The target is the bacterial glycine cleavage system H protein, a small carrier that shuttles intermediates between the enzymes that break down glycine.

Target sequence: MARDPSTLRYAETHEWVDVQEEGGDKFATIGISAFAVEQLNDLVYMDLPEVGRTLEVGEEFGEVESVKAVSPLYSPVAGEVVAVHTDLPDNLDNLNDDAFDFGWILKVKLSADLPETLMDFAAYQKQCSEAG

The site is an acidic surface of strands, loops and a helical stretch. Target V44, Y45, V67 and P89 offer places to pack, among the carboxylates of D42, D47, E63, E65, D90 and D93. The starting design is a 70-residue minibinder that meets this site with its second and third helices.

Starting sequence: GPSSFLDRLAARDPKLRELFEQAVAKLRRERSPARRRAYLEDVAIVLRRRGVTPAEIEEMFVYLLAEAAQ

Predicted structure:
Amino acid sequence: MARDPSTLRYAETHEWVDVQEEGGDKFATIGISAFAVEQLNDLVYMDLPEVGRTLEVGEEFGEVESVKAVSPLYSPVAGEVVAVHTDLPDNLDNLNDDAFDFGWILKVKLSADLPETLMDFAAYQKQCSEAG
Amino acid sequence: GPSSFLDRLAARDPKLRELFEQAVAKLRRERSPARRRAYLEDVAIVLRRRGVTPAEIEEMFVYLLAEAAQ
Repeated sequence: MARDPSTLRYAETHEWVDVQEEGGDKFATIGISAFAVEQLNDLVYMDLPEVGRTLEVGEEFGEVESVKAVSPLYSPVAGEVVAVHTDLPDNLDNLNDDAFDFGWILKVKLSADLPETLMDFAAYQKQCSEAG
Repeated sequence: GPSSFLDRLAARDPKLRELFEQAVAKLRRERSPARRRAYLEDVAIVLRRRGVTPAEIEEMFVYLLAEAAQ
């Protein structure tokens, strides 16, 4: 089933988080929202972390680049990178149409609960409308 | 050759090899000449931001187009 943006958690920096439980462990799938993709416009380059890297909340793990900007990607969660979407950098134009399914960037095995500062969809939409 | 050129660029900034590979993949999928030209213009801006000189960009584009044609 397609990932529903209304069920996700969001960082102020526009990363989305989808939490899954597998085998007694919790995992987060992470990407950037359609709003962020639209703000960056035509993406040219994406840098992904290596599997096995440990991330802290707020840690820069990669970047996306367009003619308008270089945008750091910040981890909304703490944990170990267990998967990266290796096809995504070769297909960046697909983010314009599918930021929430195809657009997943990495999967993290969680080492802590999600930060309380992560927004639900309604709060995130309010932030986006006030920004612009 | 192209591998020697990319090795020299990657020694300065390893992300340039990744950018080259991503650009090849995009060009293989994009069939419109106008959109290919627009995309290459965007790539050039990004490359200049990363310190790649105009001469190096011209050489990179020769290799990009050759690789994408395969």

All structures and binding effects described here are computed predictions, not measurements. Each mutant is made from, and compared with, the best design so far, and residues are the binder's unless assigned to the target.

Mutant 1 combines E18F and R49K. E18 hydrogen-bonds to target Y45, while R49 forms a salt bridge with target E65 and hydrogen-bonds to the backbone of target S66 and V67. For this variant, the predicted affinity declines sharply. No reliable bound structure emerges. Lysine may be unable to reproduce arginine's spread of hydrogen bonds, though E18F could also be responsible.

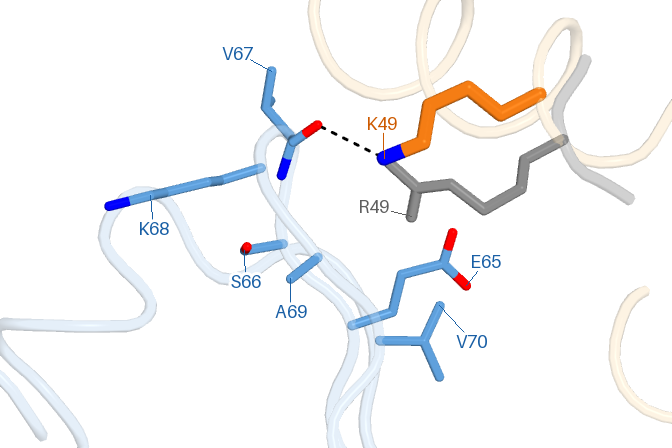
R49K beside target E65, S66 and V67, with the old side chain gray, the new one orange and the target's residues blue. Dashes in these pictures mark polar contacts in a single prediction; the text counts only contacts that most of the models share.

Mutant 2 carries A25K, R29E, V43M and I45V. A25 rests against target D90, R29 bonds with target D90, N91 and D93, V43 grazes target V44, and I45 leans on target V67. Once these changes are adopted, the binder is expected to bind much more loosely. Its placement is uncertain, but a glutamate at position 29 would plausibly be repelled by the nearby target aspartates.

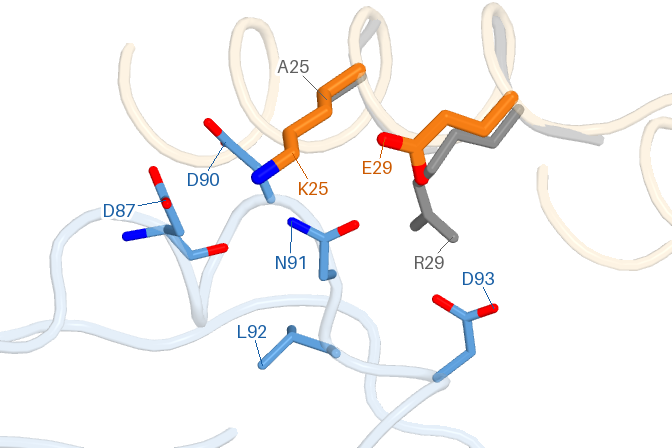
R29E and A25K, overlaid on the earlier pose near target D90, N91 and D93.

Mutant 3 makes Q22K, A25E, I45A and P54A. Q22 lies against target Y45 and P89 and hydrogen-bonds to the backbone of target M46. A25 and I45 touch target D90 and V67 respectively, and P54 has no lasting contact. Modeling suggests that the binder loses much of its affinity. With no clear pose to inspect, possible causes include a lost backbone bond, an acid beside target D90 and reduced packing at position 45.

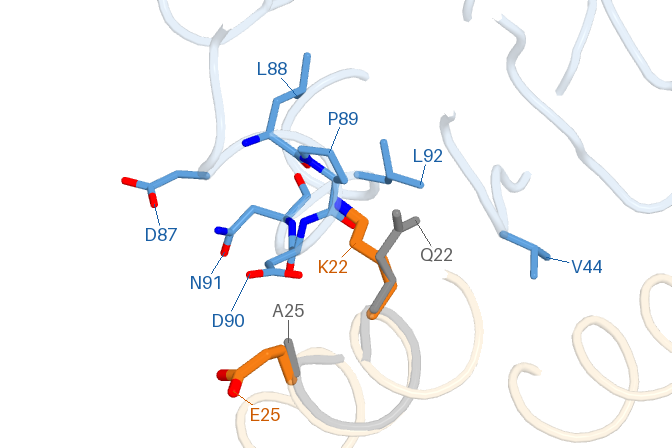
Q22K and A25E, overlaid on the earlier pose near target V44, P89 and D90.

Mutant 4 brings together L19I, R29K, A34E and D42R. L19 contacts target Y45, R29 pairs with target D93, and A34 is outside the interface. Binder D42 touches target V67 and sits close to the like charge of target D42. Incorporating these changes is predicted to reduce affinity greatly. The complex cannot be modeled with confidence. Charge alone should favor arginine at 42, so its bulk or another change, such as the branched isoleucine at 19, may be at fault.

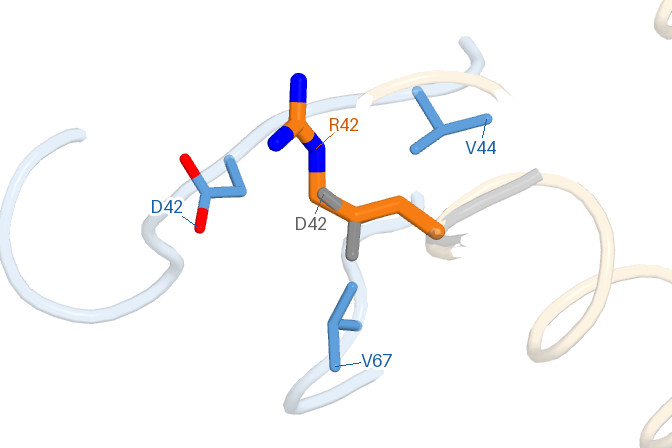
D42R beside target D42, V44 and V67.

Mutant 5 has K15N, E18K, E21N and R49T. K15 forms salt bridges with target D47 and E63, E18 contacts target Y45, E21 brushes target D90, and R49 holds target E65 and the adjoining backbone. For this variant, the computed affinity falls steeply. No dependable pose results, perhaps because short, neutral residues at 15 and 49 cannot replace the salt bridges.

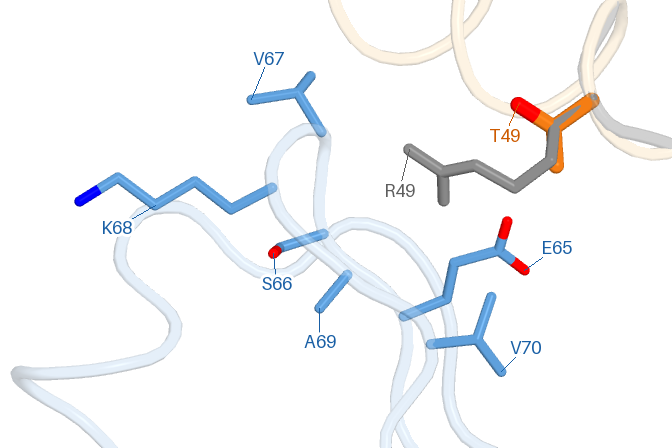
R49T, overlaid on the earlier pose near target E65, S66 and V67.

Mutant 6 introduces E21F, Q22S, R29Y and Y39D. E21 and Y39 only skim target D90 and V44 respectively, whereas Q22 and R29 both hydrogen-bond to the target's backbone. With these changes in place, the binder is predicted to bind far more loosely. Where it sits is unresolved. Serine is probably too short to stand in for Q22, and the set makes the binder more negative opposite an acidic site.

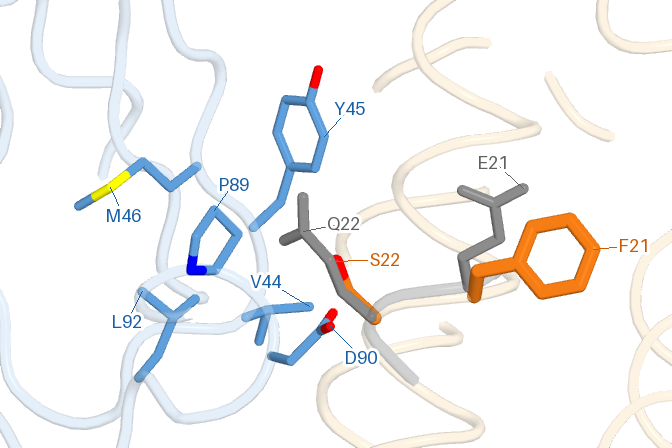
Q22S and E21F, overlaid on the earlier pose near target Y45, M46, P89 and D90.

Mutant 7 pairs E21R in helix 2 with D42K in helix 3. The old residues each lie near a target acid, D90 and D42 respectively. Modeling suggests that the binder gains affinity. R21 forms a salt bridge with target D90, and K42 forms one with target D42 while still touching target V67. Elsewhere, E18 loses its hydrogen bond to target Y45. Replacing like charges with complementary ones probably helps, though neither change is tested alone. Both are carried forward.

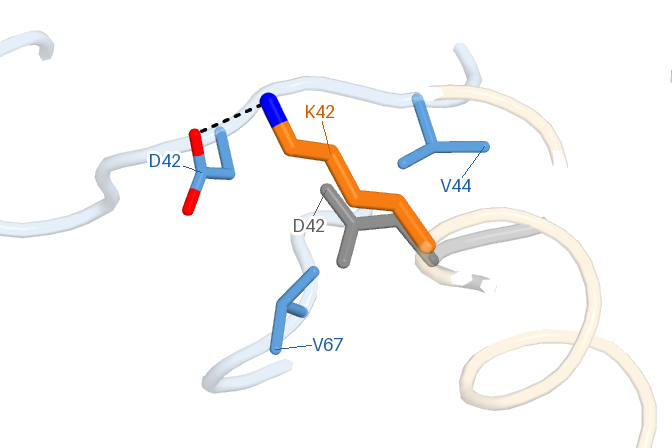
D42K beside target D42, V44 and V67.

Mutant 8 adds L16F, A34E, K42L and R48A. Of the old residues, only K42 steadily contacts the target, at its D42 and V67. Incorporating these changes is expected to reduce affinity. L42 touches the same partners but cannot form the salt bridge, and a nonpolar side chain may be a poor neighbor for a carboxylate.

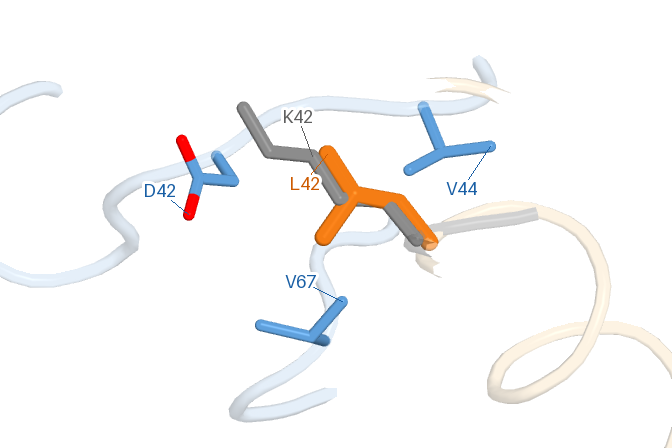
K42L beside target D42, V44 and V67.

Mutant 9 combines K42H and V46L in helix 3. K42 pairs with target D42, and V46 nestles against target V44 and E65. For this variant, the predicted affinity drops sharply. No trustworthy pose is found. Histidine is shorter than lysine and mostly uncharged, and leucine may crowd the space that valine fills.

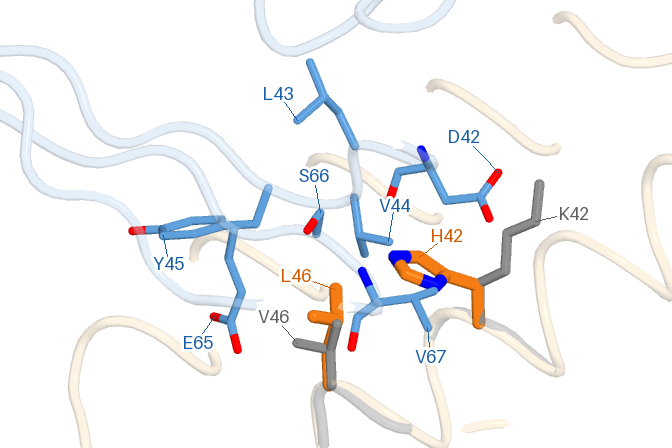
K42H and V46L, overlaid on the earlier pose near target D42, V44, E65 and V67.

Mutant 10 carries P2L, R35K, R36Q and K42L. Again only K42, with its salt bridge to target D42, is at the interface. Once these changes are adopted, the modeled binder holds the target much more loosely. L42 keeps the packing and loses the bridge, as in mutant 8. The contacts do not explain why the decline is larger here.

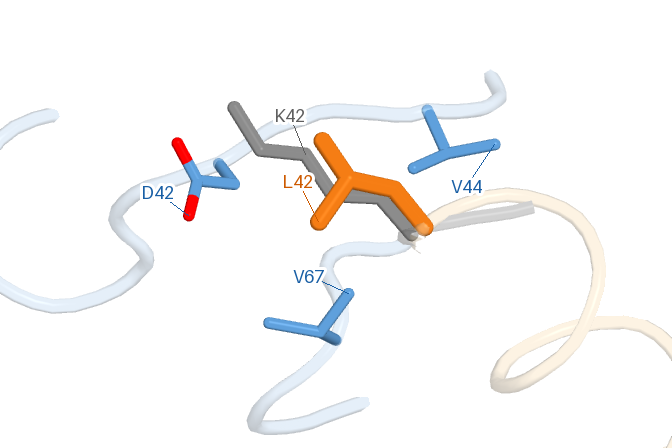
K42L with target D42, V44 and V67 around it.

Mutant 11 makes R29K, A34E, K42Q and T53S. R29 hydrogen-bonds to target N91, K42 pairs with target D42, and the others have no regular partner on the target. Modeling suggests that the binder retains about the same affinity. K29 bonds to target N91 and the backbone of target D90, while Q42 rests against target D42 and V67 without a salt bridge. That bridge thus seems dispensable, and a polar, nonacidic side chain may suffice. Mutant 7 remains the best design so far.

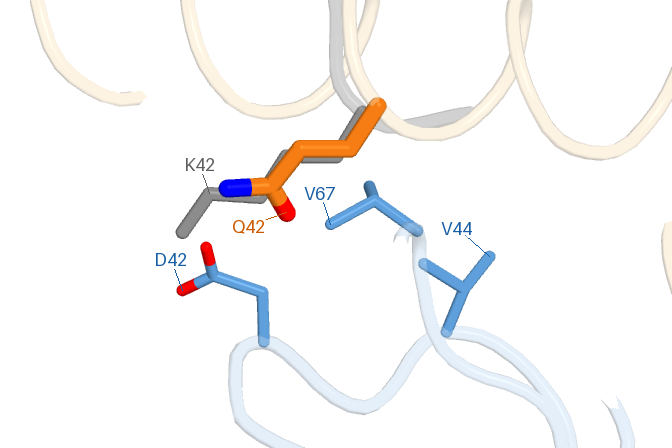
K42Q beside target D42, V44 and V67.

Mutant 12 has K26R, R29K, Y39E and I45V. K26 forms a salt bridge with target D93, R29 bonds to target N91, Y39 grazes target V44, and I45 touches target V67. Incorporating these changes is predicted to boost affinity. R26 gives up the salt bridge, hydrogen-bonds to the backbone of target V44 and P89, and lies against target V44 and D90. K29 and V45 keep their partners, and E39 has none. Arginine's ability to link separate stretches of backbone is a likely reason, although it is not isolated. All four changes are carried forward.

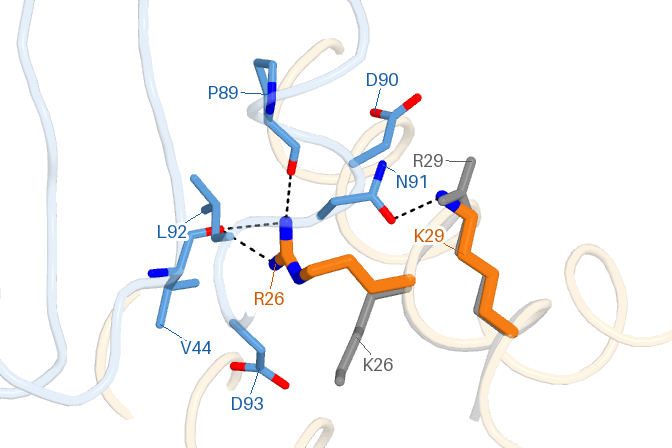
K26R and R29K beside target V44, P89, D90, N91 and D93.

Mutant 13 pairs K42I with R49E. K42 lies against target D42 and V67, and R49 engages target E65, A69 and the backbone of S66 and V67. For this variant, the computed affinity declines steeply. The binder has no well-defined position. A glutamate facing target E65 would probably be repelled, and isoleucine may share leucine's drawback at 42.

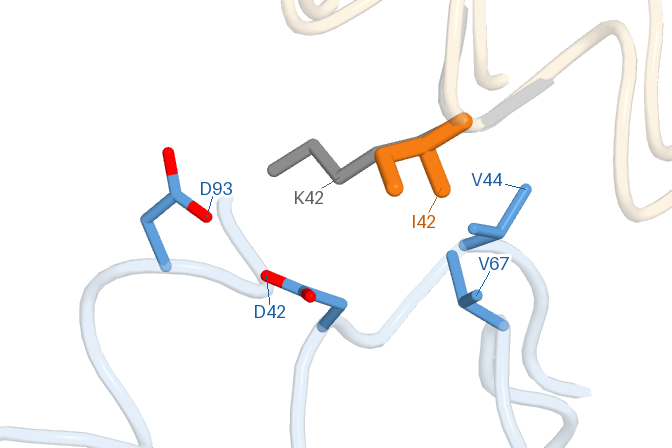
K42I, overlaid on the earlier pose near target D42, V44 and V67.

Mutant 14 introduces R31P in the loop between helices 2 and 3, with M60F, F61S and L64M in helix 4. None of the old residues makes lasting contact with the target. With these changes adopted, the binder is expected to bind more tightly. The new residues also stay off the target, though R26 now touches target L92 as well. The contacts explain little here, but a stiffer loop or repacked fold might position the binding helices better. This becomes the best design so far.

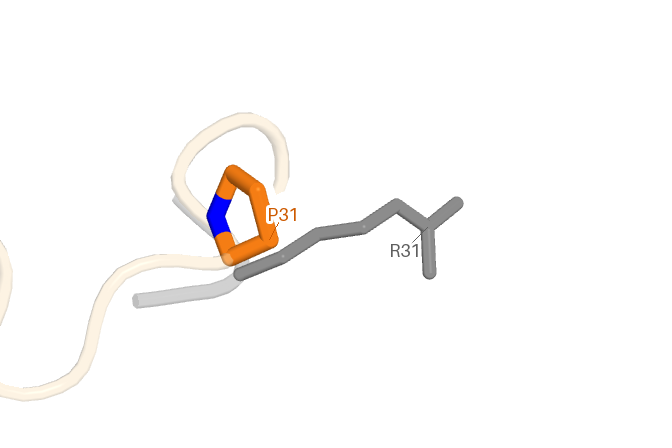
R31P, with no target residue close enough to be drawn.

Mutant 15 combines R26E and R49F. R26 bonds to the backbone of target V44 and P89, and R49 to target E65 and the backbone just after it. Modeling suggests that the binder loses a great deal of affinity. No convincing complex forms, plausibly because neither new side chain can donate hydrogen bonds or offset the target's negative charge.

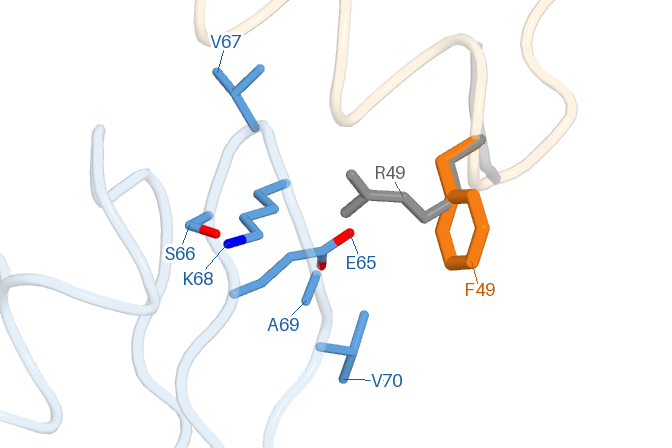
R49F, overlaid on the earlier pose near target E65, S66, V67 and A69.

Mutant 16 carries E18D, R26V, K29R and R50K. E18 touches target Y45, R26 spans target V44 and P89, K29 bonds to target N91, and R50 pairs with target E63 and E65. Incorporating these changes is predicted to reduce affinity greatly. D18 leaves target Y45 and sits near the like charge of target D47, V26 makes no stable contact, and K50 pairs only with target E65. R29 adds bonds to target D90 and D93, but these apparently do not offset the losses.

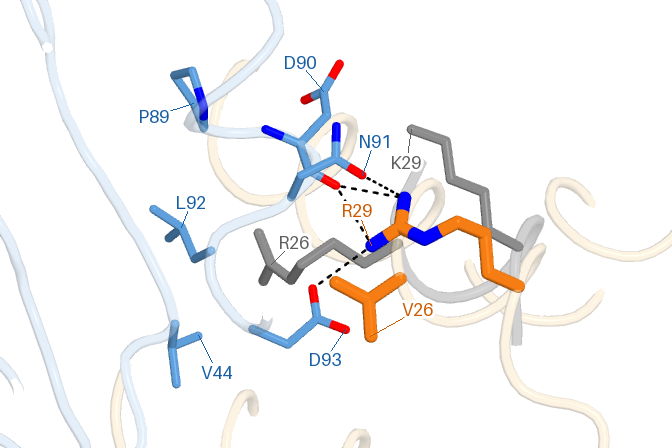
R26V and K29R beside target V44, P89, D90, N91 and D93.

The best design overall is mutant 14, which is predicted to bind far better than the starting design and has a confidently modeled interface. It carries E21R, K26R, R29K, R31P, Y39E, D42K, I45V, M60F, F61S and L64M.

Final sequence: GPSSFLDRLAARDPKLRELFRQAVARLRKEPSPARRRAELEKVAVVLRRRGVTPAEIEEFSVYMLAEAAQ

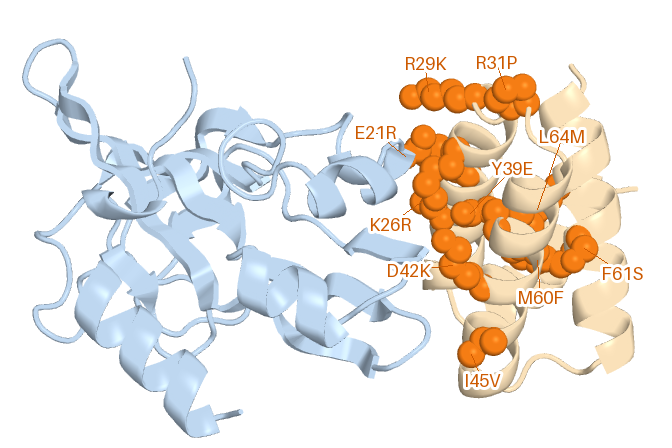
The whole final complex, with the target pale blue, the binder pale orange and the side chains that differ from the start as orange spheres.

The predictions favor a positively charged face that also hydrogen-bonds to the target's backbone, although every mutant mixes changes, so preferences at single positions are inferences. On helix 2, they favor lysine at 15 for target D47 and E63, arginine at 21 for target D90, and glutamine at 22 and arginine at 26 for the backbone. Lysine or arginine at 29 reaches target N91, while E18 and L19 cover target Y45 and a small A25 fits against target D90. On helix 3, they favor arginines at 49 and 50 around target E63 and E65, valine or isoleucine at 45 against target V67, valine at 46 against target V44, and lysine or glutamine at 42. They argue against acids at 25, 26, 29, 42 and 49, nonpolar residues at 42, and replacing Q22, R26 or R49. Positive charge alone does not appear sufficient, since each side chain also needs the length and shape to reach its partner.